Mutations in a nanobody designed against MazF

The target was the mRNA interferase MazF from Flavobacteriaceae: MKKGDIMLIPFPFTNLKGTKRRPAVILYKGESDVIVSFITSKIVRGNTQDLLVQPDVANGLKKPSLIKTHKIATLETELIIGKIGAINKDQIHELNLKLKRILGL

The starting nanobody, numbered sequentially rather than by an antibody scheme, was: QVQLVESGGGLVQPGGSLRLSCAASGFDFSDYGMNWVRQPPGKGLEWVSAILAFGGPPYYADSVEGRFTIIRDNDKKMVYLQMTSLKTEDTAVYYCARVSAGDDDYDDGGLDPEGQGTQVTVSS

Backbone model:
Amino acid sequence: MKKGDIMLIPFPFTNLKGTKRRPAVILYKGESDVIVSFITSKIVRGNTQDLLVQPDVANGLKKPSLIKTHKIATLETELIIGKIGAINKDQIHELNLKLKRILGL
Amino acid sequence: QVQLVESGGGLVQPGGSLRLSCAASGFDFSDYGMNWVRQPPGKGLEWVSAILAFGGPPYYADSVEGRFTIIRDNDKKMVYLQMTSLKTEDTAVYYCARVSAGDDDYDDGGLDPEGQGTQVTVSS
């Protein structure tokens, strides 16, 4: 896996038997963990800090979605269910610009 | 070209065992979570089991937990379903499929068969 890959991960942990699944984009792959930004299909107008992604075959999303640049998490790699797709190079570049802005870099 | 080829089905008596195989090709197998799903006679698809891509624990439907074991072999690009203590209600066509995003808020993906399936018949 690499930066820009979209993975399914369990989220949130609402009970011991089952979890909902959420897509997340890989920001960083460590040795045993990853840093991700969560993806949501709940579109909020006027939000310029998030990256809007239209669904396509390459990214594996089913609806127009937002990469939530401030919804960042570190999780153990073994919790990842698996890849569903990836964002393209231009989207990775735009994501980087938005992350720099949010993080004050 | 993505291909998933299921095999290992057959006729078995209740209480018996079978091992199903799924041979994968045409994609980077080790990056994907894998499902087993089944279609009982005259019914829709039902999820059976999932195995995570990166070493996490497997998941099972309540109806098969404790009886079925899902295994993956990334070197051989294979997924297996070891079935024991088989019941007549386990009779179905079994398919493997890649885990995918669901249509309804991403929850229930990977129920779409990608291969021909393999028939399991549990009968006295």

All structures and binding effects came from computer models; none was measured.

The first mutant changed Y to F at position 32 and S to D at position 100. It was predicted to bind far more weakly, and no reliable complex emerged. Binder Y32 had rested on target K83, while S100 had grazed target L8 and I84. A charge beside those nonpolar residues may have been costly, though the lost hydroxyl could also have mattered. The starting design remained the incumbent, the best so far.

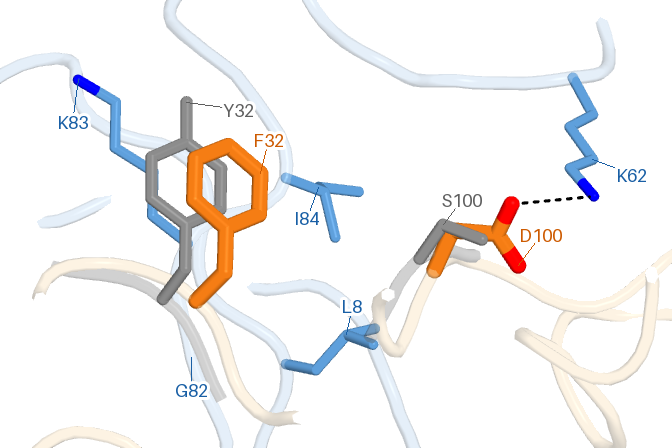
Y to F at position 32 and S to D at position 100 near target L8, K83 and I84, with old side chains gray, new ones orange and target residues blue. Each close-up shows one of several predicted models, with close polar atoms joined by dashes; the text follows the consensus of the predictions, so the two can differ.

Changing L to G at position 52 and A to V at position 101 raised predicted affinity, and both mutations were kept. Glycine gave up the leucine's packing against target I80 and I81. Valine, however, settled against target P23, K62 and I84 and made a backbone hydrogen bond to K62, where alanine had only brushed the surface. Filling this largely nonpolar patch plausibly outweighed the loss.

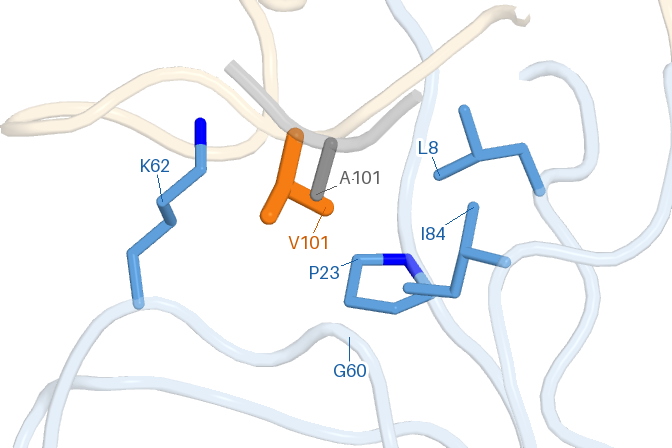
A to V at position 101, beside target P23, K62 and I84.

The next mutant combined G to L at position 52, P to K at position 57 and V to A at position 101. It was expected to be a weaker binder and was dropped. Leucine reached target L16 and I81, but alanine surrendered the valine's packing and hydrogen bond. Neither residue at position 57 made lasting contact, so the two reversions were the likelier cause.

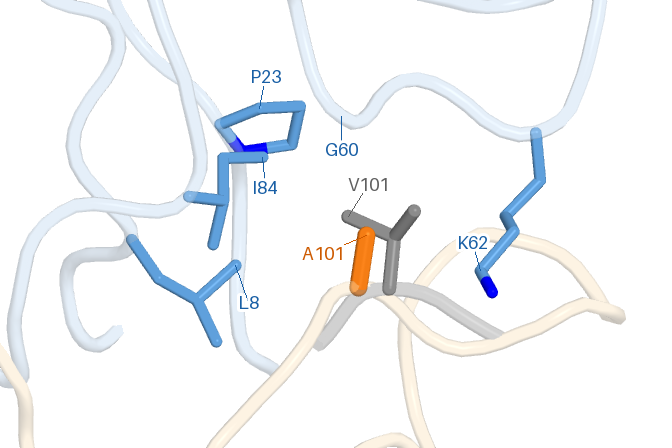
V to A at position 101, with target L8, P23, K62 and I84.

With G to N at position 33, A to M at position 53 and Y to N at position 59, predicted affinity fell steeply. Binder G33 had lain near target I81 and G82, A53 had shared a backbone hydrogen bond with target I81, and Y59 had leaned on target L16. The mutant could not be placed with confidence, perhaps because larger side chains crowded the backbone pairing.

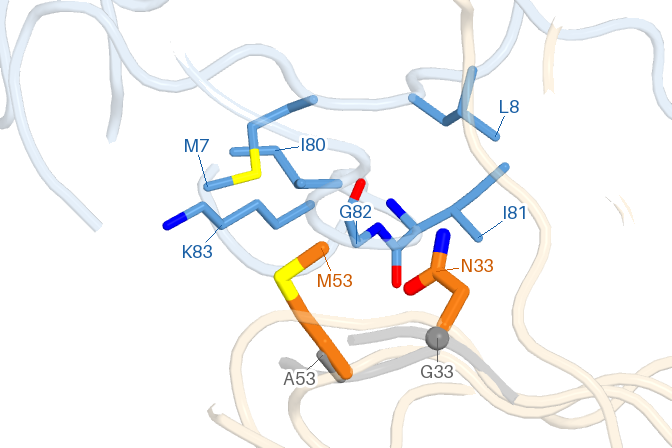
G to N at position 33 and A to M at position 53, overlaid on the earlier pose near target I80 to K83.

Another mutant carried F to W at position 54 and G to K at positions 55 and 56. The predicted effect was negative. Tryptophan kept the phenylalanine's contacts with target M1, T77 and I80 and added G82. Binder K55 formed a salt bridge with target E78, while K56 found no steady partner. These apparent gains did not explain the decline, and the incumbent stayed.

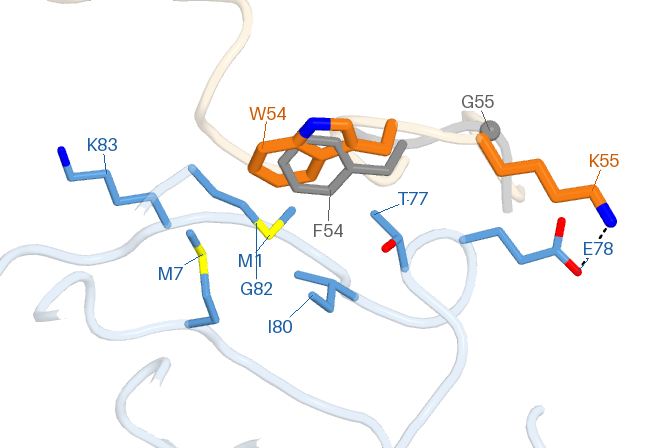
F to W at position 54 and G to K at position 55, near target M1, T77, E78 and I80.

Mutating G to D at position 33, S to Y at position 100 and D to T at position 104 gave what was expected to be a much weaker binder. The old residues at 33 and 100 had skimmed target I81 and I84 respectively, and binder D104 had made a backbone hydrogen bond to target K63. Charge or bulk may have fitted poorly, but there was no dependable structure to check.

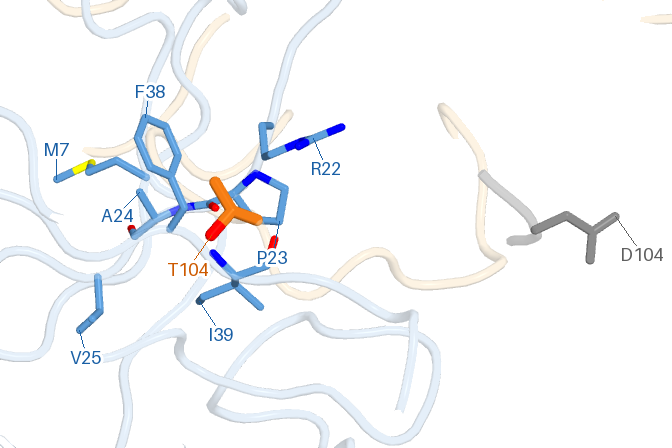
D to T at position 104, overlaid on the earlier pose with target R22, P23 and I39.

The pairing of G to I at position 33 with S to T at position 100 was predicted to bind more weakly. Isoleucine packed against target L8, I81 and G82 and bonded backbone to backbone with K83, while threonine met target G60 and K62. Both improved on faint contacts, but the nanobody shifted: its V99 left target L8 and I81, and its F54 left target T77. Those losses may have outweighed the gains in this setting, and the pair was set aside.

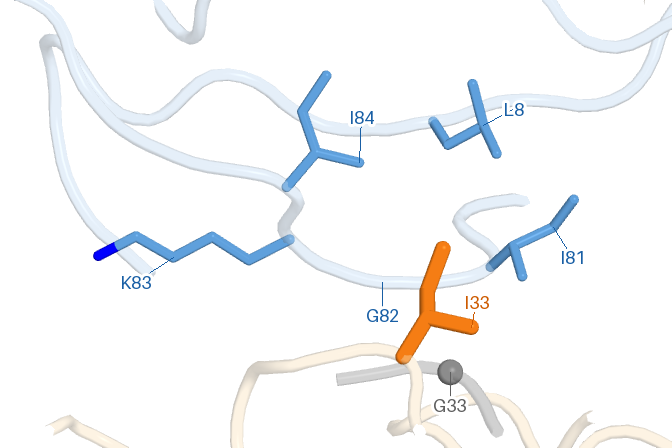
G to I at position 33, among target L8, I81, G82 and K83.

Next came G to D at position 52, F to V at position 54 and D to Y at position 108. Predicted affinity dropped sharply, leaving no credible binding mode. Positions 52 and 108 had scarcely touched the target, whereas binder F54 had covered target M1, T77 and I80. Losing that ring, or placing a carboxylate beside target I81, could have been responsible.

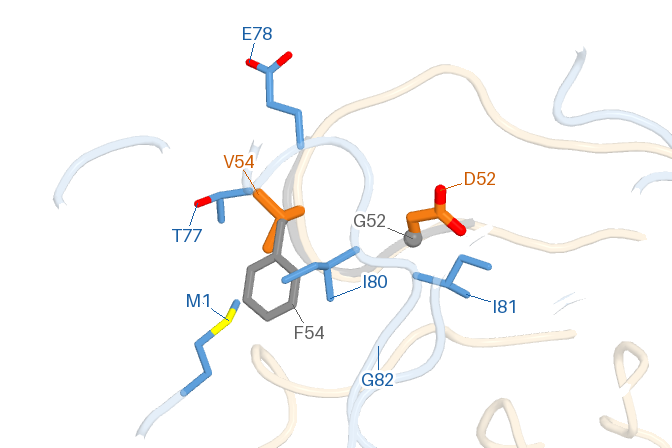
F to V at position 54 and G to D at position 52, near target M1, I80 and I81.

For Y to W at position 32, F to S at position 54 and D to Y at position 107, the predicted effect was strongly negative. The complex was too uncertain to interpret. The mutations removed the ring at 54, enlarged the residue lying on target K83, and took away the charge that had paired with target R22. Any of these might have hurt.

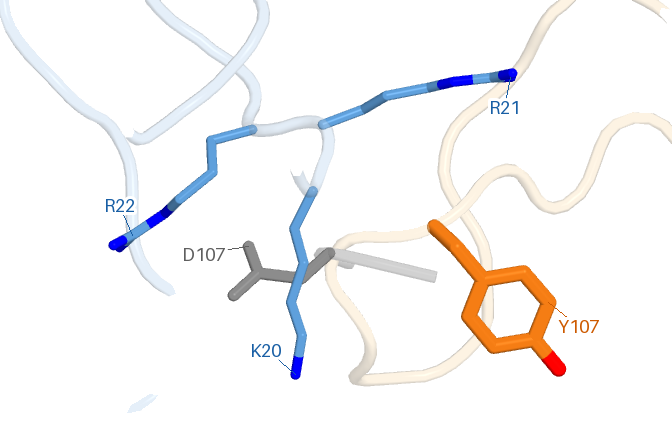
D to Y at position 107, beside target K20, R21 and R22.

A mutant with G to S at position 33 and G to Y at position 109 was predicted to bind much more weakly. It found no well-defined placement. The glycines had made only glancing contacts, the first with target I81 and G82 and the second with target R21, which left so large an effect unexplained.

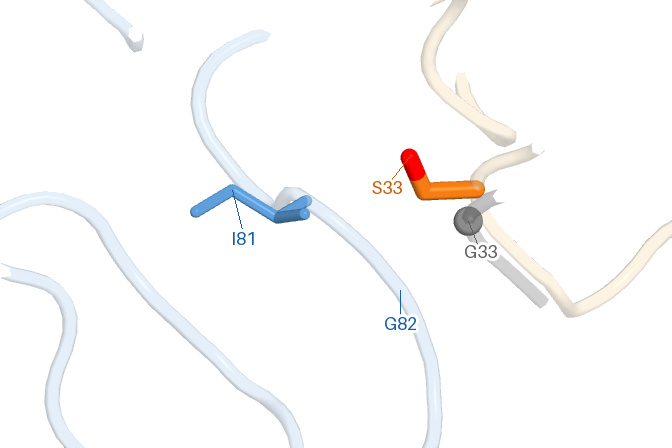
G to S at position 33, next to target I81 and G82.

Changing V to E at position 101 and D to Y at position 112 greatly lowered predicted affinity, and the model gave no trustworthy complex. Glutamate put a charge where valine had fitted against target P23 and I84, and tyrosine could not preserve the salt bridge from binder D112 to target K62. Either was a plausible liability, and the incumbent was retained.

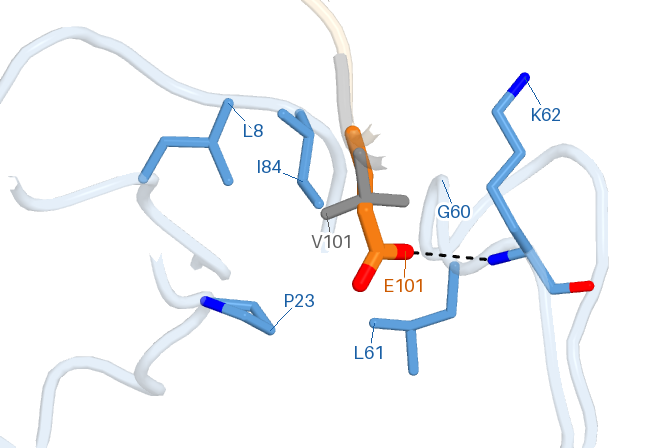
V to E at position 101, with target P23, K62 and I84.

The combination of G to I at position 33, Y to D at position 106 and G to I at position 109 was predicted to bind more tightly and became the incumbent. The nanobody shifted, its I33 again engaging target L8, I81, G82 and the K83 backbone, and its D28 forming a salt bridge with K83. Binder Y106 had contacted target P23, S41, the L61 to K63 stretch and S65, yet aspartate held none of these. Binder I109 only grazed target L8 and R21. Since I33 had made the same contacts in an unsuccessful mutant, its value seemed to depend on its partners; removing the tyrosine perhaps eased the shift.

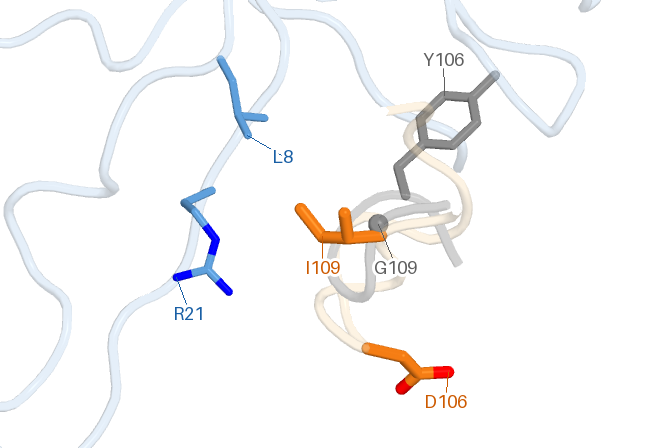
Y to D at position 106 and G to I at position 109, with target L8 and R21 and the old binder overlaid on the new pose.

With S to T at position 100 and L to G at position 111, predicted affinity rose, and both mutations were carried forward. Threonine lay against target G60 and K62 just as serine had, and position 111 had no steady contact before or after. The contacts offered no explanation, but I33 and T100, unfavorable as a pair earlier, now coexisted in the incumbent.

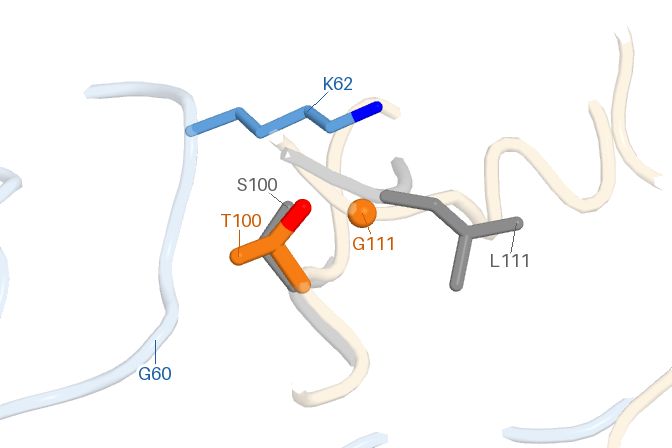
S to T at position 100 and L to G at position 111, with target G60 and K62.

The following mutant had Y to Q at position 32, F to I at position 54 and G to Q at position 102. It was expected to be a far weaker binder, and its placement was unreliable. Binder Y32 had spanned target K83 to G85, F54 had covered target M1, M7, I80 and G82, and G102 had brushed target S41, K62 and K63. The replacements at 32 and 54 probably could not match the broad faces of the rings.

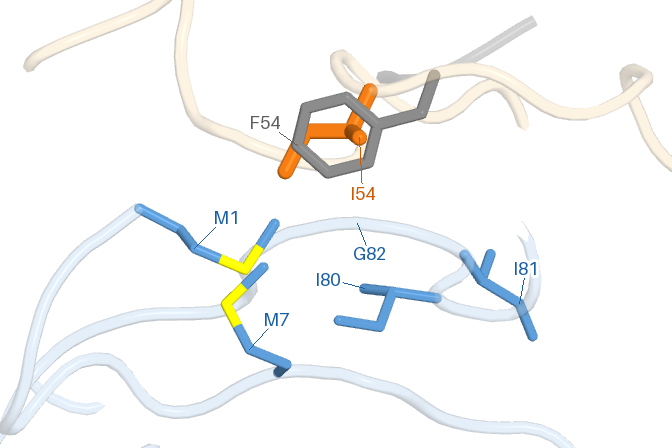
F to I at position 54, among target M1, M7, I80 and G82.

Mutating I to G at position 33 and F to K at position 54 had a large negative predicted effect, with no convincing complex. Glycine removed the side chain resting on target L8 and I81, and lysine brought a charge to the nonpolar patch around target M7 and I80. Neighboring hydrophobic anchors were presumably lost together.

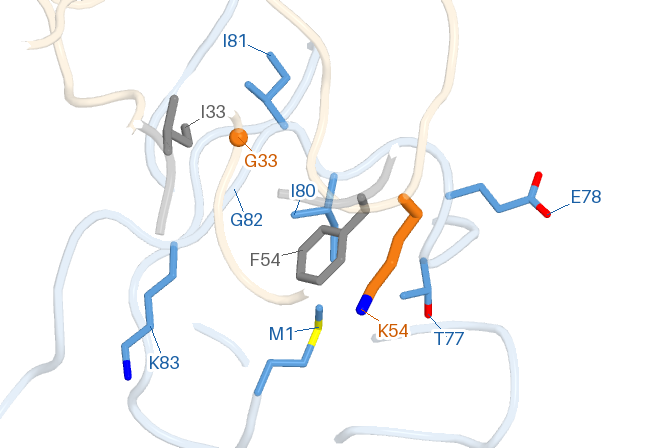
F to K at position 54 and I to G at position 33, near target M1, I80 and I81.

A mutant bearing G to F at position 52, D to L at position 103 and D to G at position 105 was predicted to bind far more weakly. Phenylalanine gained packing on target I81, leucine lay against target P23 and I39 to S41, and position 105 stayed marginal. However, the salt bridge from binder D103 to target K63 vanished, and binder D104 lost hydrogen bonds to target T40 and S41. The added nonpolar contact apparently could not replace these polar links, and the incumbent stood.

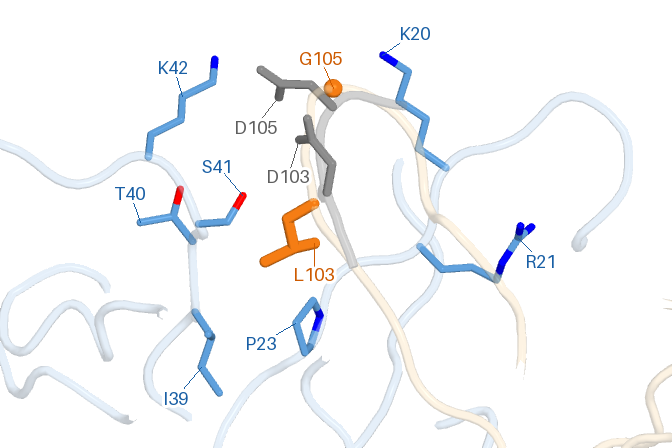
D to L at position 103 and D to G at position 105, near target K20, P23, T40 and S41.

Changing D to E at position 31, I to V at position 33 and I to L at position 109 had a positive predicted effect, and the mutant became the incumbent. Binder E31 kept the hydrogen bonds to target M1 and K83, V33 kept the isoleucine's contacts, and L109 still rested on target R21. Elsewhere, binder D104 and D107 gained contacts with target S41 and R21 respectively, while binder D28 lost its salt bridge and F54 left target M7. These exchanges singled out no cause.

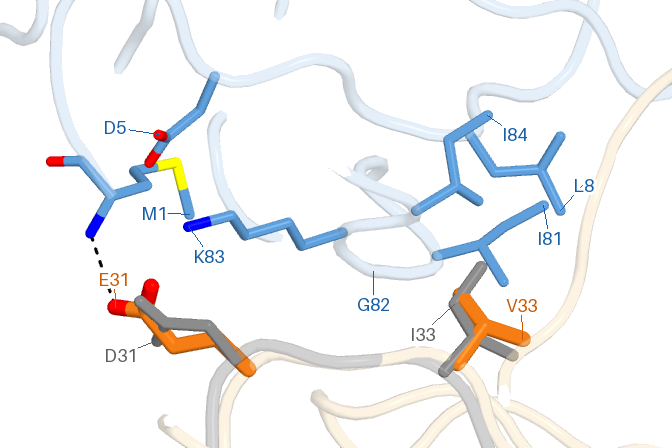
I to V at position 33 and D to E at position 31, near target M1, D5, L8 and K83.

This was the best design overall, predicted to bind far more tightly than the start: QVQLVESGGGLVQPGGSLRLSCAASGFDFSEYVMNWVRQPPGKGLEWVSAIGAFGGPPYYADSVEGRFTIIRDNDKKMVYLQMTSLKTEDTAVYYCARVTVGDDDDDDLGGDPEGQGTQVTVSS

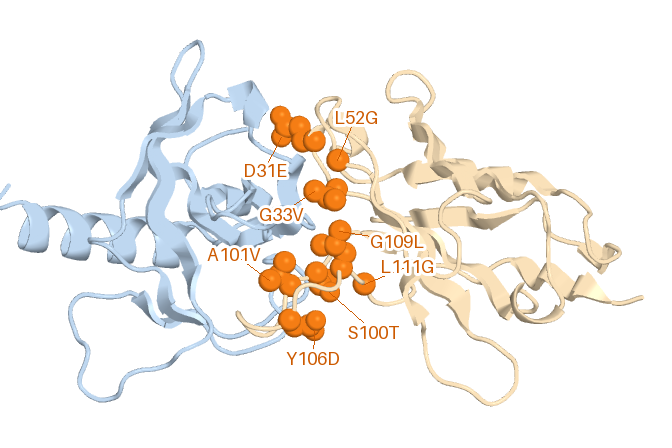
The whole final complex, with the target pale blue, the binder pale orange and side chains that differ from the start as orange spheres.

The predictions favored a binder that paired its backbone with target I81 and K83, through positions 31, 33 and 53, and surrounded those bonds with nonpolar packing. That meant tyrosine at 32, phenylalanine at 54 against target M1 and I80, and, in the shifted pose, valine or isoleucine at 33. Glycine sufficed at 52. Valine at 101 covered target P23 and I84, with a small residue beside it at 100.

Toward the target's basic residues, the models favored acidic side chains: binder D103 for target K63, and binder D104 for target R22, with hydrogen bonds to T40 and S41. An aliphatic residue at 109 suited the side of target R21.

The predictions disfavored mutants that replaced binder Y32 or F54, put polar residues at 33, added charge at 100 or 101 or an aromatic ring at 100, or removed the acids at 103 or 104. Because every mutant carried several mutations, each preference remained an inference, and extra contacts alone did not ensure higher predicted affinity.